Interviewer: The target is a transcription elongation factor GreA/GreB C-terminal domain-containing protein from Bacteroidota: MENKFILLHEDKELLTKALETDRQFTLLSDAEKTGIKNRLANAELVTTADFPNNVSRLYDVITLRNVHLRQNIQYKIVPPDERDDWKGKISAISPFGILLMGVTKGQAIVLQTSKKKKHYVVMEVRNAMYI

The starting binder is a nanobody: DVQLVESGGGLVQPGGSLRLSCAASGFSFSEYVMGWFRQAPGKEREFIGAISAGRGSTYYAISERGRFTISRDNSKNTLYLQMNSLRPEDTAVYYCAADLVFFVGGGRGVFEDYWGQGTLVTVSS

Co-folded model of the target and the binder:
């Protein structure tokens, strides 16, 4: 049974629009592009009022444990035009970034590349902003 | 089939310049952080610097003295290292590396995903 992830309505709208214009997204393989599009399309949409505080959304800061390296890393999930690898800002429509949307503490994340499978555990989800 | 292949190494005189290339294939190059390392005979591998995914802002190791410039051309899937004012102590095998999940906070330069075979640079009169 595959777990569906939840996504804020506004975040889905923003990211769907970004898919059409982001130049780096267009350079991904067809398999990577299809996977990201399908994940966004299959998300369960939730309103701001109903969105759980412990589930990641755009602009949240996620602490991950890299199981193999036994090291913690942090990422802020951002739209693609705000990507900044030196400040830990990862695009939500990148192959790894899409996996960080809609996650909770304790969740396992597996990133499959062409020759490697990388394992992470979500250690913390922190809401970065209140408006 | 993933490959990183460095080229452009060779013998150069002190004060000279070289440009190294790293040709990449088999992965979505523009999404990867790319890095350069070197290993001199009898020494540990040394991080030189990295260039971010996409447009490619750069980060250089603290020990780097501004003689080297990292660039990338995503349309050619190629990473470059321009080395100027070369000195005998720059003699080393130079390696490129790639990682989707690279974070430089705290100065750590760990690349897990892919490594090239290296190209030898010898700086000698």
């Amino acid at each position: 049974m595959e777990n569906k992830f939840i996504l804020l309505h506004e975040d889905k709208e923003l990211l769907t629009k970004a898919l059409e214009t982001d130049r780096q997204f267009t350079l991904l393989s067809d398999a990577e592009k299809t996977g990201i599009k399908n994940r966004l399309a299959n998300a369960e949409l939730v309103t701001t009022a109903d969105f759980p505080n412990n589930v990641s959304r755009l602009y949240d800061v996620i602490t991950l444990r890299n199981v193999h390296l036994r090291q913690n890393i942090q990422y802020k999930i951002v739209p693609p035009d705000e990507r900044d690898d030196w400040k830990g800002k990862i695009s939500a429509i990148s192959p790894f970034g899409i996996l960080l949307m809609g996650v909770t503490k304790g969740q396992a994340i597996v990133l499959q590349t062409s020759k490697k499978k990388k394992h992470y555990v979500v250690m913390e989800v922190r809401n970065a902003m209140y408006i | 089939d993933v490959q990183l292949v460095e080229s452009g190494g060779g013998l150069v005189q002190p004060g000279g310049s070289l440009r190294l290339s790293c040709a990449a294939s088999g992965f979505s190059f523009s999404e990867y952080v790319m890095g350069w390392f070197r290993q001199a005979p009898g020494k540990e591998r040394e991080f030189i610097g990295a260039i971010s995914a996409g447009r490619g802002s750069t980060y250089y190791a603290i020990s780097e003295r501004g003689r080297f410039t990292i660039s990338r051309d995503n349309s050619k899937n190629t990473l470059y290292l321009q080395m100027n004012s070369l000195r005998p102590e720059d003699t080393a095998v130079y390696y490129c590396a790639a990682d989707l999940v690279f974070f430089v906070g705290g100065g750590r330069g760990v690349f897990e995903d892919y490594w090239g075979q290296g190209t030898l640079v010898t700086v000698s009169s």

Designer: Each effect comes from a model's assessment of a predicted interface, so structures and outcomes alike are computed, not measured.

Interviewer: Numbering each chain sequentially, the binder's Ala50 in CDR2 rests against the target's Trp86. What would you anticipate for binding with A50V?

Designer: A predicted decline, so alanine stays. The variant has no reliable modelled pose, and I can only infer that a branched side chain is too bulky beside Trp86.

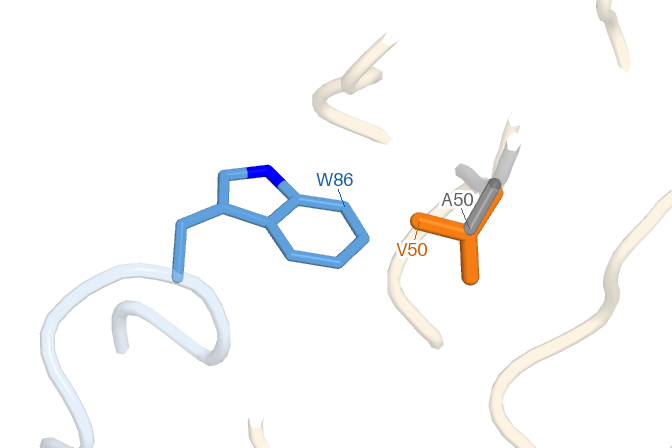
A50V beside target Trp86, with the old side chain gray, the new one orange and the target's residues blue. Here and below, any dashes link polar atoms that lie close in one sampled model; the discussion ignores those that don't recur across predictions.

Interviewer: Tyr114 in CDR3 hydrogen-bonds to the target's Ser114. How is binding affected by Y114F?

Designer: It isn't, really, in the prediction. Phenylalanine lacks the hydroxyl and only grazes target Thr113 and Ser114, suggesting that the hydrogen bond contributes little. Tyrosine is kept.

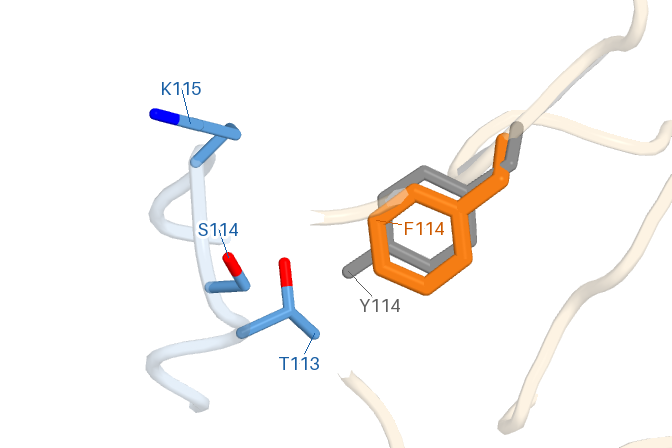
Y114F with target Thr113, Ser114 and Lys115.

Interviewer: Val104 in CDR3 touches target Trp86. Is complex formation favored or disfavored by V104Y?

Designer: Neither, as modelled. Tyrosine lies against target Gln74, Lys87 and Gly88 instead, apparently trading one contact for others of similar worth. Valine remains.

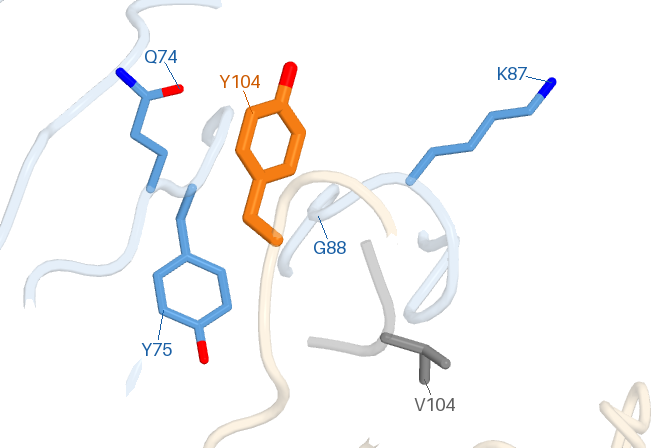
V104Y with target Gln74, Tyr75, Lys87 and Gly88, the old binder overlaid on the new pose.

Interviewer: Val33 in CDR1 sits against target Asp85 and Trp86. Does binding survive V33W intact?

Designer: No, it is predicted to weaken, and the mutation is dropped. The pose is too uncertain to read contacts from, but tryptophan's double ring may be more than this space can hold.

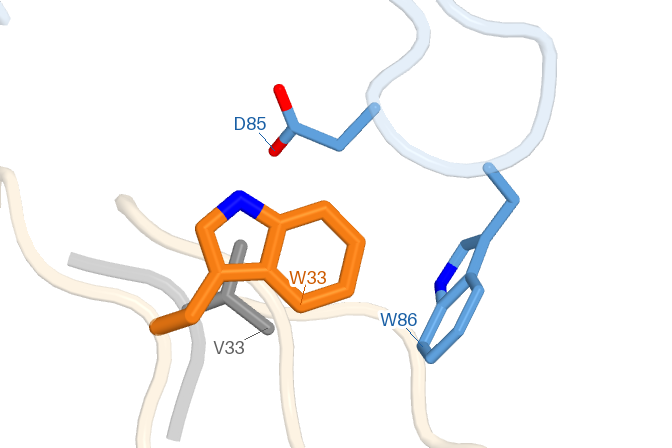
V33W with target Asp85 and Trp86.

Interviewer: Ile51 in CDR2 only brushes target Trp86. What happens to binding in the I51V variant?

Designer: It is expected to stay put. Valine touches Trp86 just as lightly, so this side chain probably matters little to the interface. A backbone hydrogen bond between binder Glu31 and target Arg83 disappears at no evident cost. Isoleucine stays.

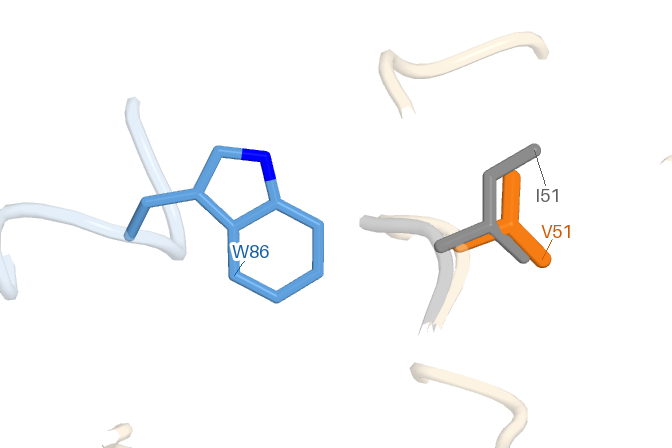
I51V with target Trp86.

Interviewer: Phe103 in CDR3 makes glancing contact with target Tyr75. What would you anticipate from F103W?

Designer: Essentially no change in predicted binding. Tryptophan settles against target Gln71 and Ile73, and the contacts don't explain why that brings no gain. The design keeps phenylalanine.

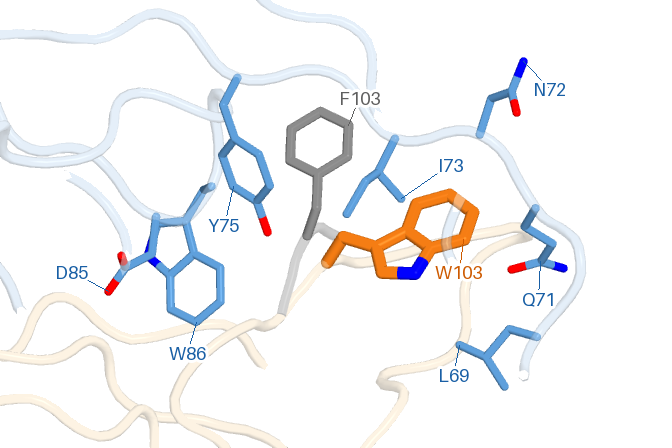
F103W with nearby target residues, including Gln71, Ile73 and Tyr75.

Interviewer: Back at the binder's Val33, against target Asp85 and Trp86, how is binding affected by V33I?

Designer: Positively, by prediction, making this the best design so far. Isoleucine touches the same two residues, though the backbone hydrogen bond between binder Glu31 and target Arg83 is lost. One extra carbon plausibly fills the space more snugly, where tryptophan may have overfilled it.

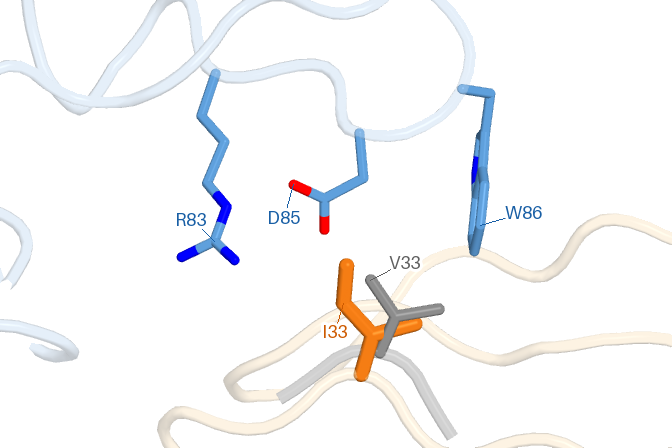
V33I with target Arg83, Asp85 and Trp86.

Interviewer: In that design, Leu100 in CDR3 leans on target Leu111. Does L100T favor or disfavor the complex?

Designer: It disfavors it in the model, so leucine stays. Threonine hardly reaches Leu111, and a salt bridge between binder Asp1 and target Lys115 also goes. A shorter, more polar side chain probably covers this hydrophobic spot less well.

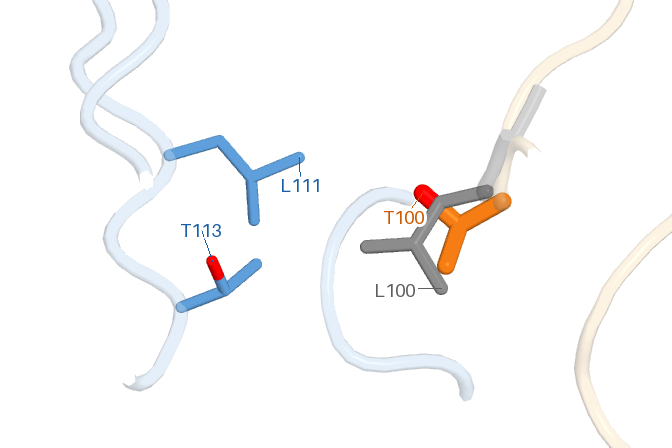
L100T with target Leu111 and Thr113.

Interviewer: Ser30 in CDR1 lies against target Leu27. Does binding survive S30R?

Designer: Yes, it is predicted to remain intact. Arginine only skims Leu27, and binder Ser28 loses a hydrogen bond to target Glu32. Binder Glu31 loses its salt bridge to target Arg83 and its contact with target Pro95, and comes near the like-charged Glu32. This stretch of the loop seems to tolerate rearrangement, but with no gain, serine is retained.

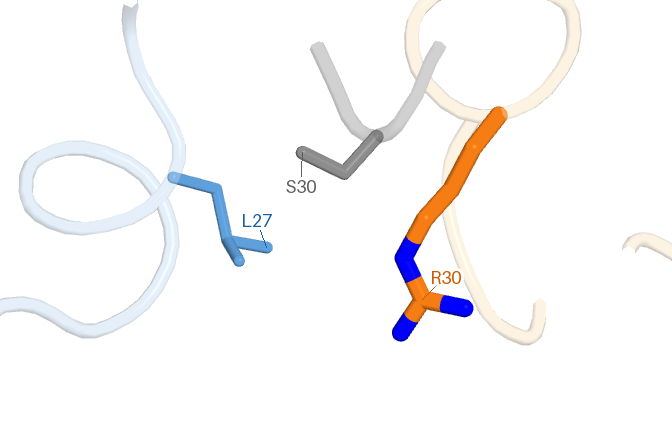
S30R with target Leu27.

Interviewer: Gly105 in CDR3 has no consistent contact with the target. What happens to binding with G105I?

Designer: It is expected to go up, and G105I joins V33I in the best design so far. Isoleucine meets target Gln71, while binder Phe103 gains contact with target Leu69. The new side chain probably buries more surface, and replacing a flexible glycine may also steady the loop.

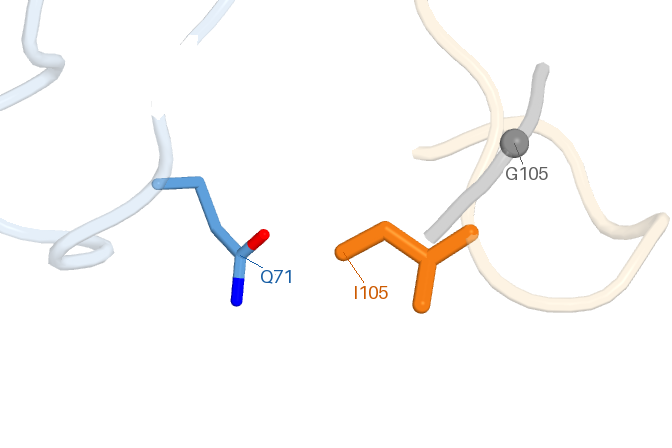
G105I with target Gln71, the old binder overlaid on the new pose.

Interviewer: Glu112 in CDR3 hydrogen-bonds to target Asn66 and touches target Leu69 and Lys118. What outcome would you anticipate for E112Y?

Designer: A large decline in predicted binding, so glutamate stays. Tyrosine keeps the Leu69 contact, and both it and binder Asp113 form backbone hydrogen bonds with target Lys116, but its links to Asn66 and Lys118 are gone. A carboxylate likely suits this spot because it can accept a hydrogen bond while sitting beside a positive lysine.

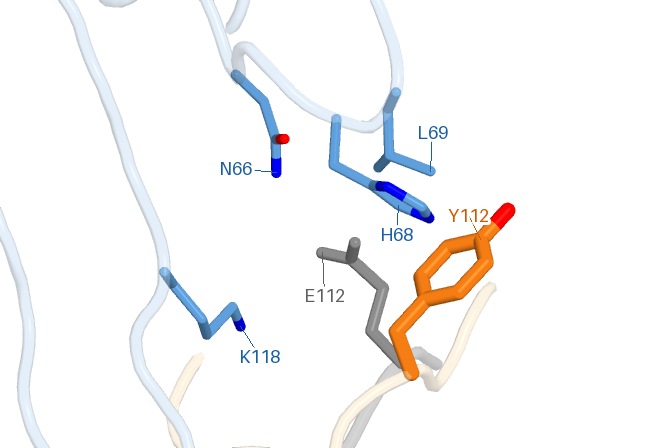
E112Y with target Asn66, His68, Leu69 and Lys118.

Interviewer: Val101 in CDR3 rests on target Phe96. How does V101K affect binding?

Designer: Negatively, as computed, and valine is kept. Lysine reaches target Tyr75, Phe96 and Tyr120, and hydrogen-bonds to Tyr120, but brings its positive charge close to target Lys118. Repulsion, plus the cost of placing a charge among aromatic rings, probably outweighs the added contacts.

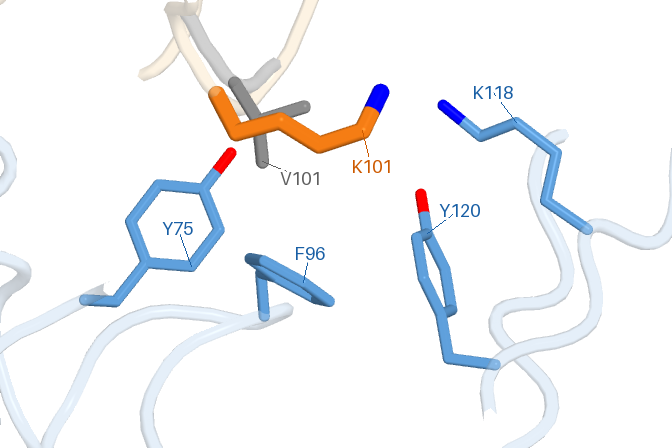
V101K with target Tyr75, Phe96, Lys118 and Tyr120.

Interviewer: In the best design so far, the binder's Ser30 has a backbone hydrogen bond with target Gln24. Is complex formation favored or disfavored by S30V?

Designer: Neither; it is predicted to be unaffected. Valine lies against target Leu27 instead. With arginine also making no difference, this position appears undemanding. Serine stays.

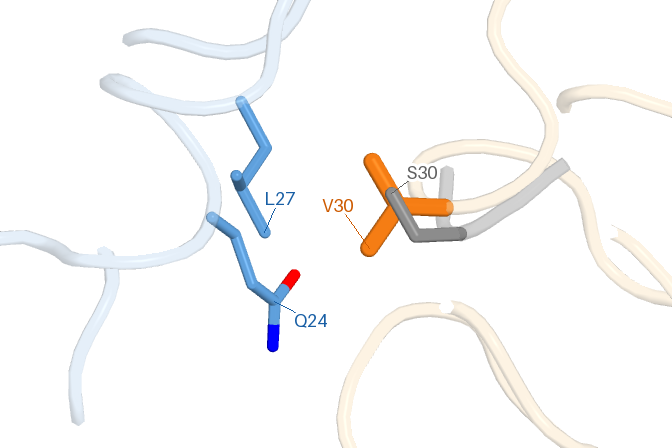
S30V with target Gln24 and Leu27.

Interviewer: Gly54 in CDR2 is only just in contact with target Gln24. Does binding survive G54Y intact?

Designer: Yes, and it is predicted to improve, so G54Y is added to the best design so far. Tyrosine lies against target Gln24 and Arg83 and hydrogen-bonds to the backbone of target Asp81. Elsewhere, binder Glu31 loses its salt bridge to Arg83 and approaches the negative target Glu32, while target Asp85 loses packing with binder Ser52 and a backbone hydrogen bond with binder Ala53. The ring's added surface and polar contact apparently more than repay those changes.

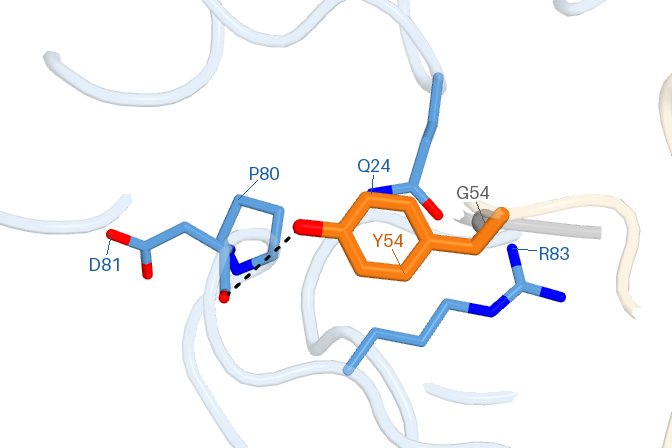
G54Y with target Gln24, Pro80, Asp81 and Arg83.

Interviewer: Ser52 in CDR2 now hydrogen-bonds to target Asp85 and touches target Trp86. What happens to binding in the S52M variant?

Designer: It is expected to fall sharply, so serine stays. Methionine touches both residues but loses the hydrogen bond, and binder Ile33 loses contact with both. Binder Ser28 gains hydrogen bonds to target Glu32 and the backbone of target Ser29, and binder Glu31 leaves Glu32 and regains its salt bridge to target Arg83. Those gains seem too small to offset a long side chain that removes a polar contact and crowds out its neighbor.

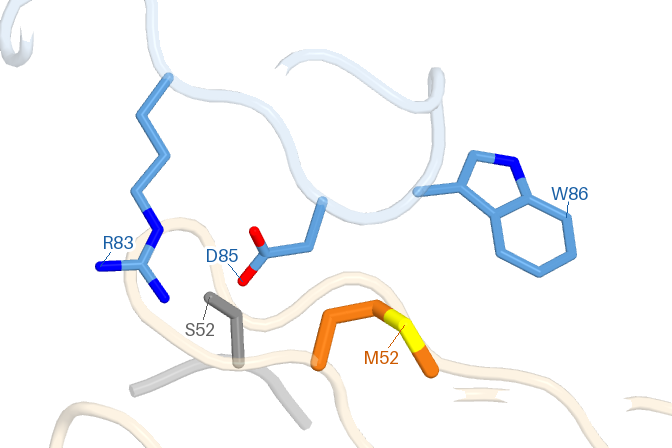
S52M with target Arg83, Asp85 and Trp86.

Interviewer: Which design comes out best overall?

Designer: The one carrying V33I+G54Y+G105I. It is predicted to bind far better than the starting nanobody, and its interface is modelled with confidence. Its sequence is: DVQLVESGGGLVQPGGSLRLSCAASGFSFSEYIMGWFRQAPGKEREFIGAISAYRGSTYYAISERGRFTISRDNSKNTLYLQMNSLRPEDTAVYYCAADLVFFVIGGRGVFEDYWGQGTLVTVSS

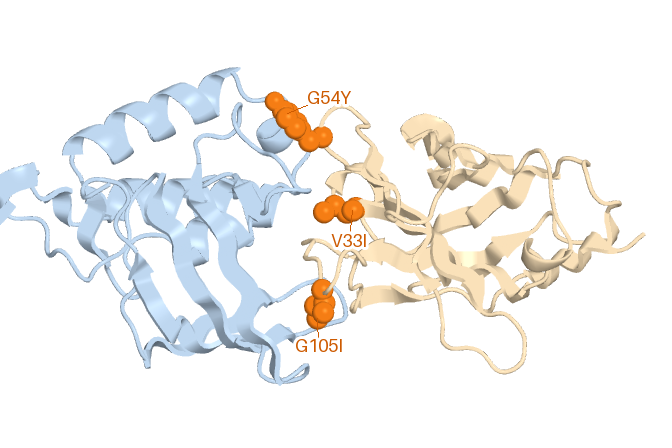
The whole final complex, with the target pale blue, the binder pale orange and the side chains that differ from the start as orange spheres.

Interviewer: What does this target want from a binder?

Designer: The predictions favor a close fit around target Trp86, supplied by binder Ile33, Ala50, Ser52, Ser57, Tyr59 and Phe102, with Ser52 also hydrogen-bonding to target Asp85. Size seems critical there: isoleucine at 33, a small alanine at 50 and a small polar serine at 52.

In CDR3, they favor hydrophobic Leu100 and Val101 against target Leu111 and Phe96, and an acidic Glu112 by target Asn66 and Lys118. Binder Asp99 and Asp113 form salt bridges with that same lysine, though no mutation tests them. Two former glycines offer room for more contact, with tyrosine at 54 reaching target Gln24, Asp81 and Arg83, and isoleucine at 105 reaching target Gln71.

The substitutions at binder positions 30, 51, 103, 104 and 114 make little predicted difference. What the predictions argue against is excess bulk at 33, 50 or 52, a short polar residue at 100, a positive charge at 101, and trading the carboxylate at 112 for an aromatic ring.